The target is the core-binding (CB) domain-containing protein from Gammaproteobacteria, possibly shown here as just one domain: MEKEIFTNDSECRKCLEPLQRKFEGYLARNLSPRTVRKQTTIIGLFIDFLCFDCALKNLDEITVGMANSYFRRWYISKIGDATESELKTAIKKFFVFLDEEMGIRNEKVLCSFKRK

The starting binder is a nanobody, with residues numbered in sequence along the chain as they are in the target: QVQLVESGGGLVQAGASLRLSCAASGSISRSPREVMGWYRQAPGKQRELVAAISFRTDKTNYADSVKGRFTISRDRAKNMVYLQMNSLKPEDTAVYYCNFRFRYGDLRKESWGQGTQVTVSS

Folding the sequences together gives this model.
Amino acid sequence: MEKEIFTNDSECRKCLEPLQRKFEGYLARNLSPRTVRKQTTIIGLFIDFLCFDCALKNLDEITVGMANSYFRRWYISKIGDATESELKTAIKKFFVFLDEEMGIRNEKVLCSFKRK
Amino acid sequence: QVQLVESGGGLVQAGASLRLSCAASGSISRSPREVMGWYRQAPGKQRELVAAISFRTDKTNYADSVKGRFTISRDRAKNMVYLQMNSLKPEDTAVYYCNFRFRYGDLRKESWGQGTQVTVSS
């Protein structure tokens, strides 16, 4: 994926949409349709959070806080229909997917999952 | 869930104005997923839409009975939504509720405030 600077939140959301769709296909290799839908929905809302609430300028700006505690607090306060464990699992899988399939490695976020 | 707190209700005479305020918990969003609005419920009647505003586009929608008299607006910095009610009539008497809706695919969430009473005497 070419490094891209998003000029506004709408462009951010539009540019990141293909990653969500490719992630859905990645999950479908090994997971039930129900689980795929739930985890894809969580990631769609994560992308919303990044673009609309964090004003993300590019993928390199995603911090450990954004991927973990800030997103989880946001999700639970606005939506509330997933556990912290479910949110954490979906986020971890998404960053593994970005690394393995898209060549987009966020070392700090990936390392945050290994310290359990 | 989003928490909503209304204020600004009261007792006024016909023809007067009131401004209702709704404070929402959380950060302001420009997401197309989020719509806020005002509903009202008079005794013995069903809750009905008064006004709604899209936080993404600022597009507004009003009940026919309030068009030209009521204006919905927002202050993104303060995370507030307002309902300016002018030329109030006795039939506007109701409990007014702030509403938040979030929609994403099949996921739907809705929050309501506790309501604020508006009473318009003749």
């Amino acid at each position: 994926m070419e490094k891209e600077i998003f000029t506004n939140d709408s462009e951010c959301r539009k540019c990141l949409e293909p990653l969500q769709r490719k992630f859905e296909g990645y999950l479908a290799r090994n997971l039930s349709p129900r689980t795929v839908r739930k985890q894809t929905t969580i990631i769609g809302l994560f992308i919303d959070f990044l673009c609309f609430d964090c004003a993300l300028k590019n993928l390199d700006e995603i911090t450990v806080g954004m991927a973990n505690s800030y997103f989880r607090r946001w999700y639970i306060s606005k939506i509330g229909d997933a556990t912290e464990s479910e949110l954490k699992t979906a986020i971890k899988k998404f960053f593994v997917f970005l690394d393995e399939e898209m060549g987009i490695r966020n070392e700090k976020v990936l390392c945050s999952f290994k310290r359990k | 869930q989003v928490q909503l707190v209304e204020s600004g209700g009261g007792l006024v005479q016909a023809g007067a104005s009131l401004r209702l305020s709704c404070a929402a918990s959380g950060s302001i969003s420009r997401s197309p997923r989020e719509v806020m609005g005002w509903y009202r419920q008079a005794p013995g009647k069903q809750r009905e839409l008064v006004a709604a505003i899209s936080f993404r586009t600022d597009k507004t929608n009003y009940a026919d009975s309030v068009k030209g008299r009521f204006t919905i607006s927002r202050d993104r910095a303060k995370n507030m939504v307002y309902l300016q009610m002018n030329s109030l009539k006795p039939e506007d008497t109701a409990v007014y509720y702030c509403n938040f809706r979030f929609r994403y695919g099949d996921l739907r969430k809705e929050s309501w405030g506790q309501g604020t009473q508006v009473t318009v005497s003749s």

Structures and outcomes alike are computed, not measured: each effect was worked out by comparing how a structure prediction model scores the interfaces.

## Step 1: Ser27, Arg30 and Phe102

Owing to Ser27 to Val, Arg30 to Glu and Phe102 to Leu, the complex is predicted to weaken greatly. The starting design stays the baseline. There, Arg30 in the first binding loop (CDR1) forms a salt bridge with target Asp9, and Phe102 in the third (CDR3) packs against target Leu45, Trp74 and Ile79. With the mutations, the model finds no placement it trusts. One likely factor is charge, since Glu30 would bring a negative group towards the negative Asp9.

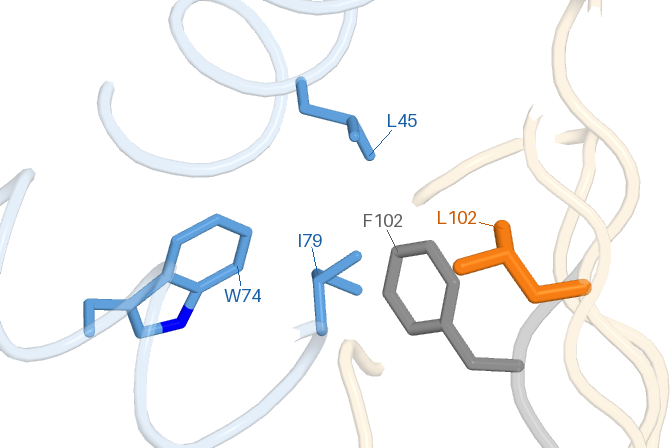
Phe102 to Leu, with the old side chain in gray, the new one in orange and target residues Leu45, Trp74 and Ile79 in blue. These views use one predicted model apiece and draw its polar contacts as dashes; the text follows the consensus of the predictions, so the two can differ.

## Step 2: Leu107 and Glu110

Leu107 to Ile with Glu110 to Asp: by prediction, a better binder, and the new baseline. Both residues are in CDR3. Leu107 packs on target Ile79, while Ile107 reaches both Ile79 and Thr41. Residue 110 has no steady target contact before or after. A backbone hydrogen bond between the binder's Gln1 and target Ser77 disappears. The wider packing of Ile107 may help, though the two mutations are not separated.

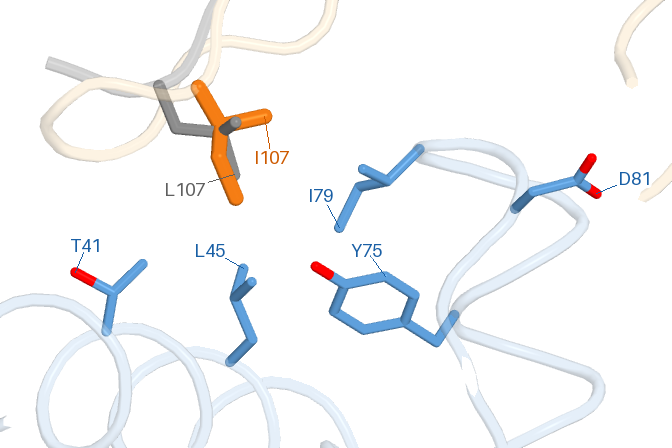
Leu107 to Ile, near target residues Thr41, Leu45, Tyr75, Ile79 and Asp81.

## Step 3: Ser27, Ser31, Tyr104 and Ile107

The sequence containing Ser27 to Glu, Ser31 to Phe, Tyr104 to Ser and Ile107 to Val is predicted to bind the target far more loosely, so the baseline is unchanged. In that baseline, Tyr104 in CDR3 hydrogen-bonds to target Arg13 and Gln20 and packs on Thr41, Gly44 and Leu45. In CDR1, Ser31 rests on target Phe52. The model can't place the variant reliably. Ser104 is probably too small to replace the tyrosine ring, but any of the four mutations could contribute.

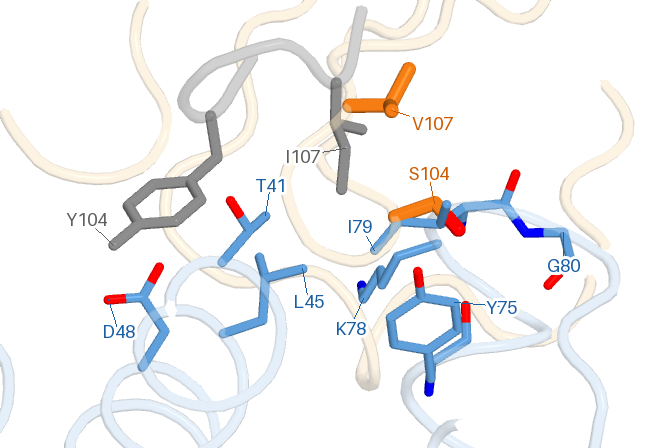
Tyr104 to Ser and Ile107 to Val, laid onto the earlier design's pose, with target residues Thr41, Leu45, Asp48, Tyr75, Lys78, Ile79 and Gly80.

## Step 4: Ser27, Ser29 and Arg33

Owing to Ser27 to Arg, Ser29 to Ile and Arg33 to Ile, the complex is expected to weaken greatly, and the baseline stands. All three positions are in CDR1. Before the change, the backbone of Ser27 hydrogen-bonds to target Lys78, and Arg33 forms a salt bridge with target Asp48 despite lying close to the like-charged Arg13. Afterwards, no dependable pose remains. Uncharged Ile33 can't form that salt bridge, which may be part of the problem.

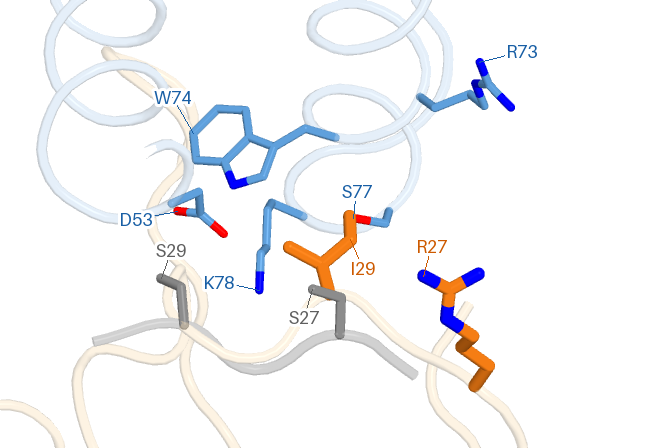
Ser27 to Arg and Ser29 to Ile, laid onto the earlier design's pose, with target residues Asp53, Arg73, Trp74, Ser77 and Lys78.

## Step 5: Ser54 and Lys109

Ser54 to Gln with Lys109 to Arg: in the model, essentially no change in binding. The baseline is kept. Position 54, in the second binding loop (CDR2), has no steady target contact with either residue. In CDR3, Arg109 keeps the packing of Lys109 on target Ile79, and its side chain adds a hydrogen bond to that residue's backbone. Meanwhile, the binder's Glu34 stops packing on target Lys78. Gain and loss may roughly cancel.

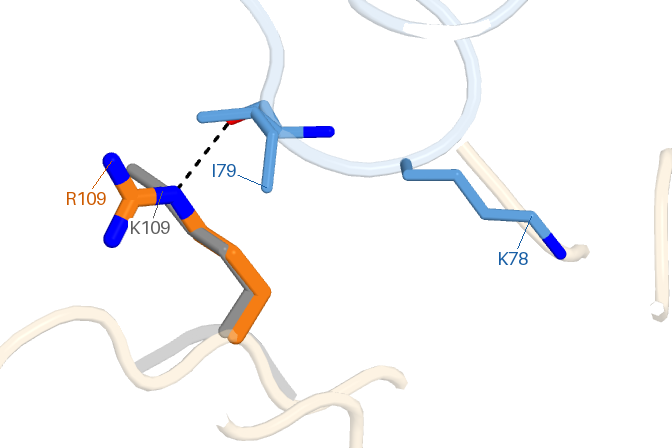
Lys109 to Arg, beside target residues Lys78 and Ile79.

## Step 6: Arg30 and Phe102

The sequence containing Arg30 to Tyr and Phe102 to Asp is predicted to bind the target far more loosely, leaving the baseline in place. Arg30 now makes only slight contact with target Asp9 and Phe52. Phe102 does more, packing on Leu45, Trp74, Lys78 and Ile79. The variant gets no trustworthy pose. Asp102 is small and charged, so it probably suits this largely hydrophobic patch poorly.

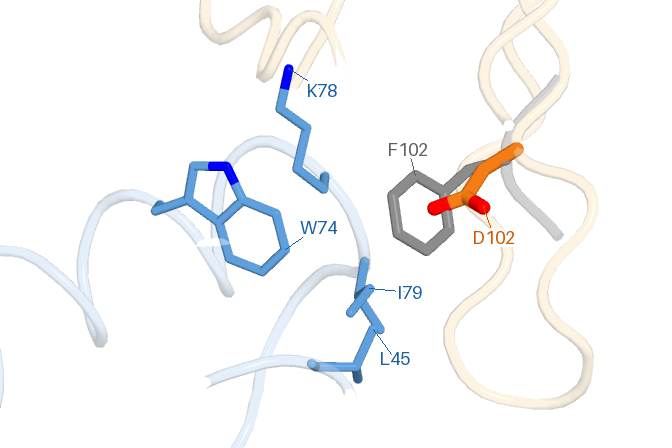
Phe102 to Asp, laid onto the earlier design's pose, with target residues Leu45, Trp74, Lys78 and Ile79.

## Step 7: Ile28, Arg30, Pro32 and Tyr104

Owing to Ile28 to Pro, Arg30 to Gly, Pro32 to Gln and Tyr104 to His, the complex is predicted to weaken greatly, and the baseline does not move. Pro32 packs on target Phe52, and Tyr104 holds its hydrogen bonds and packing around Arg13, Gln20 and Leu45. Ile28 and Arg30 contribute only light touches. None of this survives in a pose the model trusts. His104 is still aromatic but smaller than tyrosine, so it may fill the site less well.

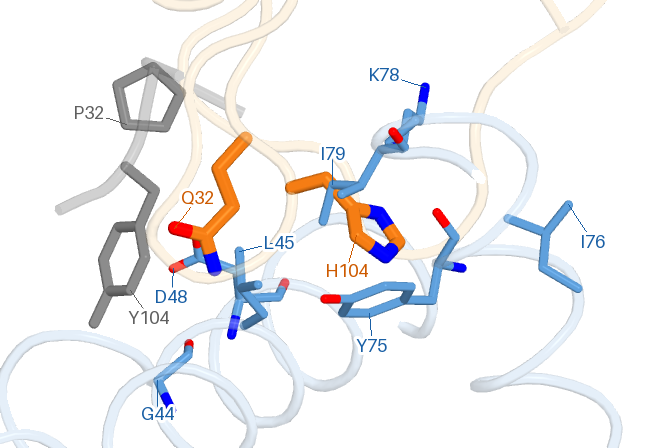
Tyr104 to His and Pro32 to Gln, laid onto the earlier design's pose, with target residues Gly44, Leu45, Asp48, Tyr75, Ile76, Lys78 and Ile79.

## Step 8: Arg33 and Tyr104

Arg33 to Val with Tyr104 to Asp: by prediction, a far worse binder. The baseline remains. Arg33's salt bridge with target Asp48 and Tyr104's contacts with Arg13, Gln20, Thr41, Gly44 and Leu45 are both at stake, and the variant has no reliable pose. Asp104 lacks the ring that packs on Leu45, a plausible reason for the drop, though Val33 may share in it.

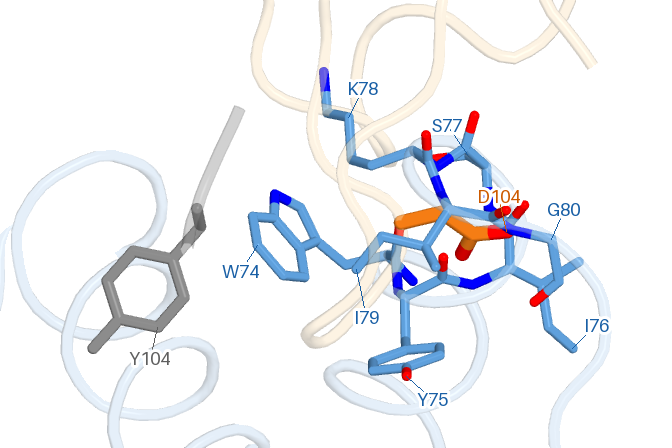
Tyr104 to Asp, laid onto the earlier design's pose, with target residues Trp74, Tyr75, Ile76, Ser77, Lys78, Ile79 and Gly80.

## Step 9: Pro32 and Lys109

The sequence containing Pro32 to Tyr and Lys109 to Trp is predicted to bind the target far more loosely, so the baseline carries on. Pro32 sits against target Phe52, and Lys109 against target Ile79. Once both are replaced, the model loses confidence in where the binder sits. Both new side chains are bulkier, and crowding is a reasonable guess.

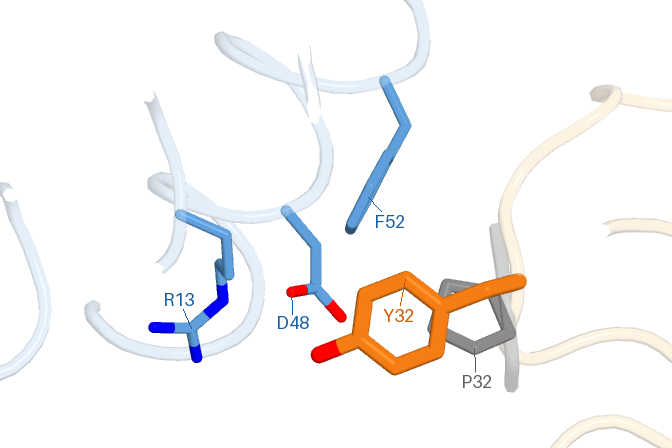
Pro32 to Tyr, laid onto the earlier design's pose, with target residues Arg13, Asp48 and Phe52.

## Step 10: Phe55, Arg56 and Lys109

Owing to Phe55 to Leu, Arg56 to Lys and Lys109 to Arg, the complex is predicted to strengthen, giving a new baseline. In CDR2, Arg56 has a salt bridge with target Asp9, a hydrogen bond to Ser10 and packing on Phe52. Lys56 keeps only the salt bridge. Arg109 again bonds to the backbone of Ile79, while residue 55 has no steady target contact. Elsewhere, Gln1 and Ser27 gain hydrogen bonds to target Ser77, and Ser29 gains one to Trp74. These new bonds may outweigh what Lys56 gives up, but no single mutation can claim the gain.

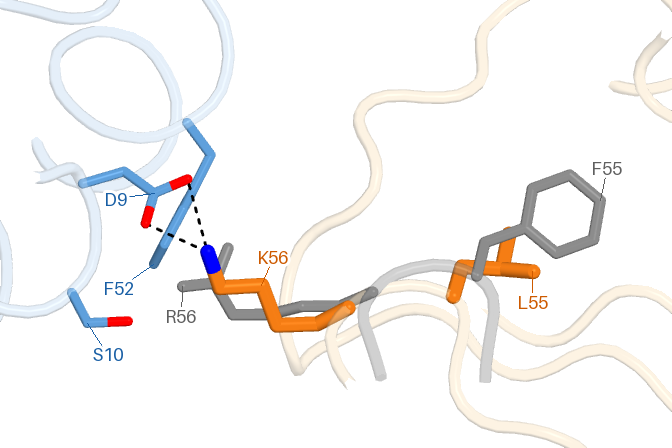
Arg56 to Lys and Phe55 to Leu, near target residues Asp9, Ser10 and Phe52.

## Step 11: Pro32 and Arg33

Pro32 to Tyr with Arg33 to Lys: in the model, a far worse binder. The baseline holds. Pro32 packs on target Phe52, and Arg33 pairs with target Asp48. No confident placement is left after the swap. Lys33 keeps the positive charge, so the bulkier Tyr32 may be the larger problem.

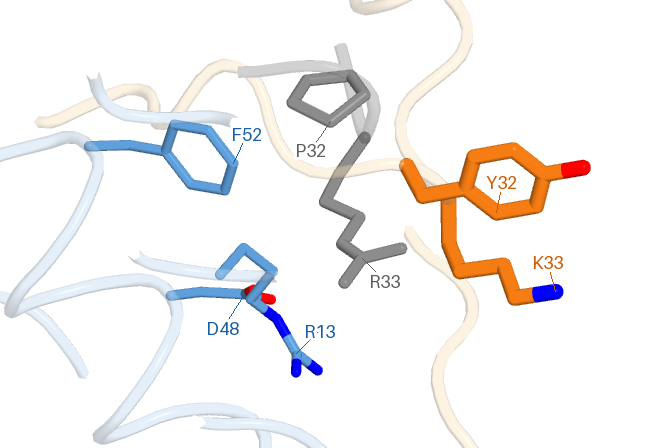
Arg33 to Lys and Pro32 to Tyr, near target residues Arg13, Asp48 and Phe52.

## Step 12: Ser27, Ile28, Ser29 and Tyr104

The sequence containing Ser27 to Thr, Ile28 to Gln, Ser29 to Asp and Tyr104 to Val is predicted to bind the target far more loosely, and the baseline is retained. Ser27 and Ser29 hydrogen-bond to a group of target residues that includes Asp53, Trp74, Ser77 and Lys78. Tyr104 still combines hydrogen bonds with packing. The variant's pose can't be trusted. Val104 has no polar group to bond with Arg13 or Gln20, which probably hurts.

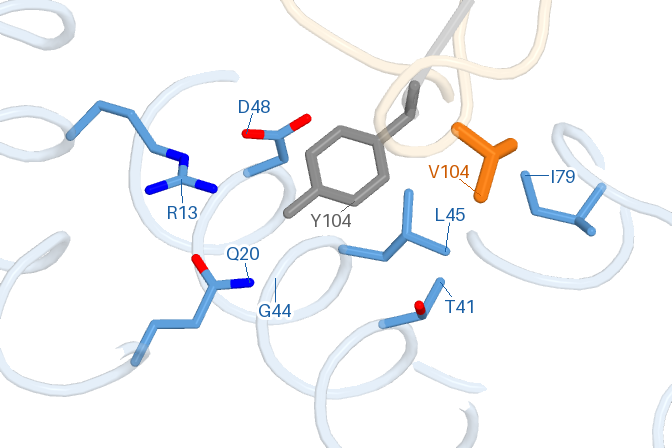
Tyr104 to Val, laid onto the earlier design's pose, with target residues Arg13, Gln20, Thr41, Gly44, Leu45, Asp48 and Ile79.

## Step 13: Ser27, Ile28, Tyr104 and Ile107

Owing to Ser27 to Gly, Ile28 to Trp, Tyr104 to Arg and Ile107 to Tyr, the complex is predicted to weaken greatly. The baseline is not replaced. Ser27's bonds to target Ser77 and Lys78, Tyr104's contacts and Ile107's packing on Ile79 all lack a reliable counterpart in the variant. Arg104 would put a positive charge near target Arg13, a likely source of repulsion.

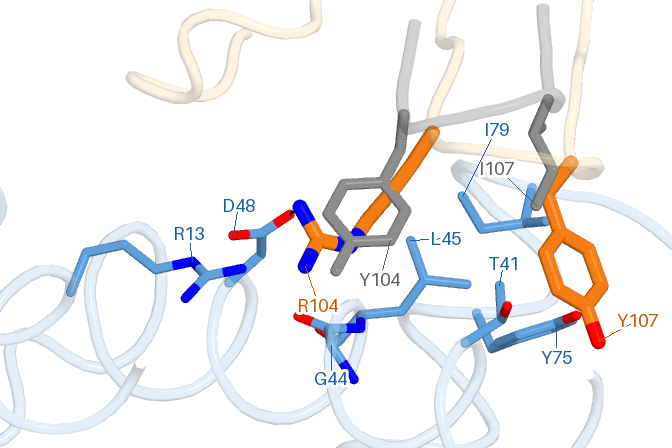
Tyr104 to Arg and Ile107 to Tyr, near target residues Arg13, Thr41, Gly44, Leu45, Asp48, Tyr75 and Ile79.

## Step 14: Ser29, Val35, Asp58 and Arg103

Ser29 to Asp with Val35 to Ala, Asp58 to Gly and Arg103 to Ser: by prediction, a better binder, and the new baseline. Only position 29 touches the target steadily. Ser29 hydrogen-bonds to target Asp53, Trp74 and Lys78. Asp29 keeps the bond to Trp74, forms a salt bridge with Lys78 and packs on Phe52 and Asp53, but its charge sits close to the like-charged Asp53. The salt bridge may help, yet the contacts can't show which mutation matters.

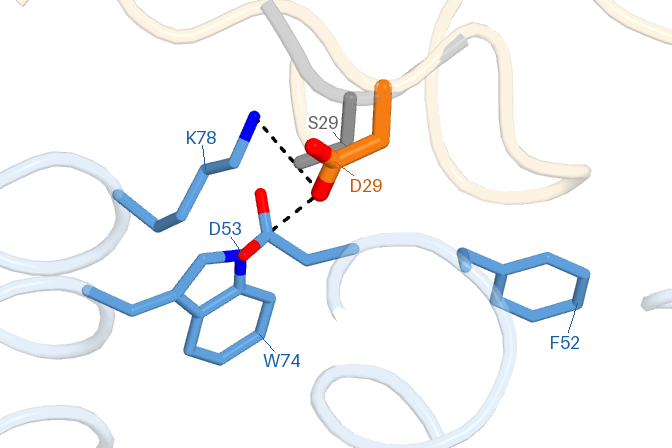
Ser29 to Asp, near target residues Phe52, Asp53, Trp74 and Lys78.

## Step 15: Tyr104 and Ile107

The sequence containing Tyr104 to Thr and Ile107 to Leu is predicted to bind the target far more loosely, so the baseline stays. Tyr104 now hydrogen-bonds to target Gln20 and packs on Thr41, Gly44 and Leu45, while Ile107 packs on Ile79. The model offers no firm pose for the variant. Leu107 was already present in the starting design, so suspicion falls on the smaller, ringless Thr104.

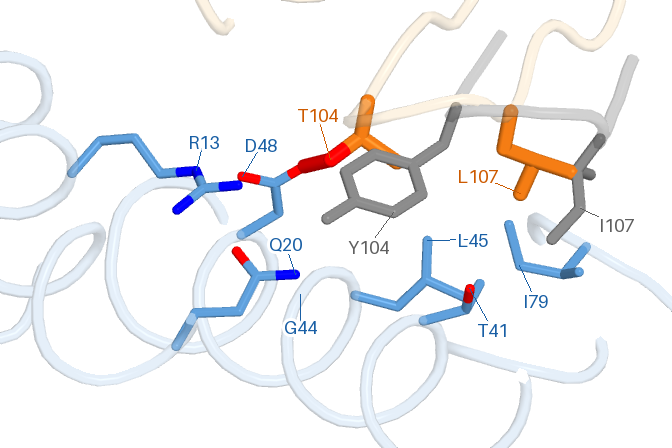
Tyr104 to Thr and Ile107 to Leu, near target residues Arg13, Gln20, Thr41, Gly44, Leu45, Asp48 and Ile79.

## Step 16: Asp29 and Arg109

Owing to Asp29 to Tyr and Arg109 to Asn, the complex is predicted to weaken greatly, and the baseline persists. This time the contacts can be read. Tyr29 packs on target Asp53, Trp74 and Lys78 but has no salt bridge with Lys78. Asn109 bonds to the backbone of Lys78 and no longer packs on Ile79. Ser27 also loses its hydrogen bonds to Ser77 and Lys78. The uncharged Tyr29 and the shorter Asn109 may both cost something.

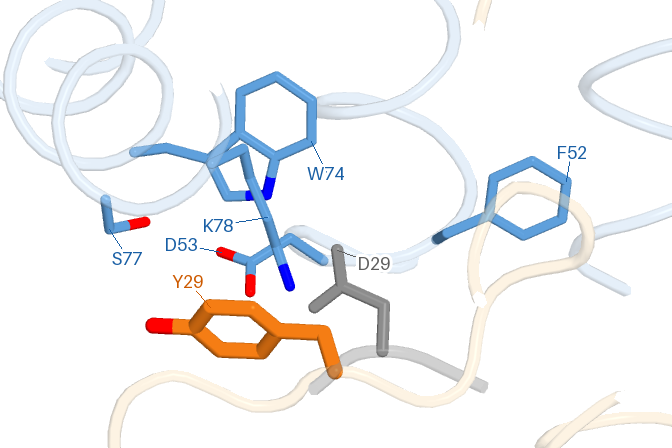
Asp29 to Tyr, near target residues Phe52, Asp53, Trp74, Ser77 and Lys78.

## Step 17: Asp29 and Ser54

Asp29 to Ser with Ser54 to Asn: in the model, a better binder, and it becomes the baseline. Ser29 gives up the salt bridge with target Lys78 but hydrogen-bonds to both Lys78 and Asp53. Asn54, like Ser54, has no steady target contact. Removing the negative charge beside Asp53 may explain the gain, although Asn54 arrives at the same time.

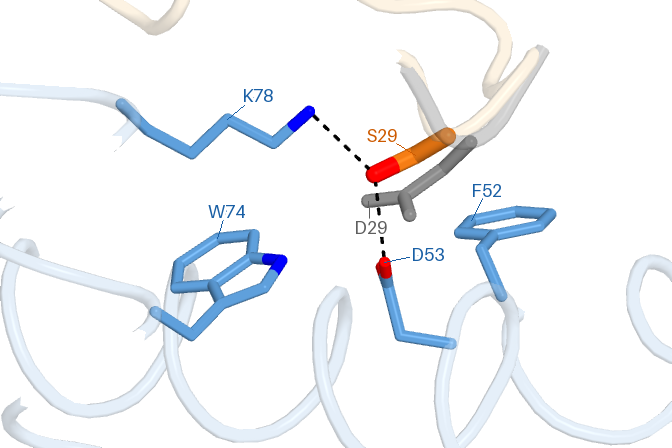
Asp29 to Ser, near target residues Phe52, Asp53, Trp74 and Lys78.

## The final design

This last baseline is the best design overall, and is predicted to be far better than the starting one: QVQLVESGGGLVQAGASLRLSCAASGSISRSPREAMGWYRQAPGKQRELVAAINLKTGKTNYADSVKGRFTISRDRAKNMVYLQMNSLKPEDTAVYYCNFRFSYGDIRRDSWGQGTQVTVSS

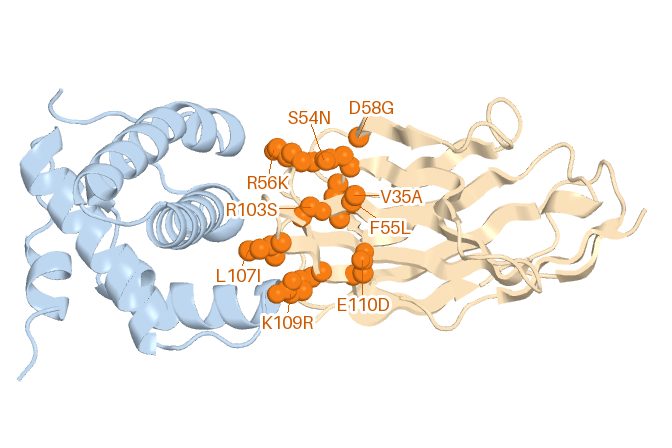
The whole final complex, with the target in pale blue, the binder in pale orange and the side chains that differ from the start as orange spheres.

## What this target wants from a binder

No position was ever changed alone, so these lessons are what the predictions favor, not proof.

The clearest anchor is Tyr104, which meets target Gln20, Thr41, Gly44 and Leu45. Ser, His, Asp, Val, Arg and Thr all appear there only in much weaker designs. A large aromatic side chain that can also hydrogen-bond looks best. Nearby, Phe102 suits the patch around Leu45 and Ile79, and neither Leu nor Asp appears there in a successful design. At 107, Ile or Leu can pack on Ile79, while Val and Tyr occur only in failing combinations.

In CDR1, the predictions favor keeping Pro32 against Phe52 and Arg33 opposite Asp48. Replacing Arg33 even with Lys coincides with a large loss, though Tyr32 is present too. Small, polar Ser27 and Ser29 suit the area around Asp53, Ser77 and Lys78. Asp29 is tolerated, but Ser29 is in the better design.

A positive residue at 56 can pair with Asp9, and a long, positive one at 109 can lie along Ile79. Above all, avoid shrinking or charging the CDR3 anchors, and be wary of bulk at position 32.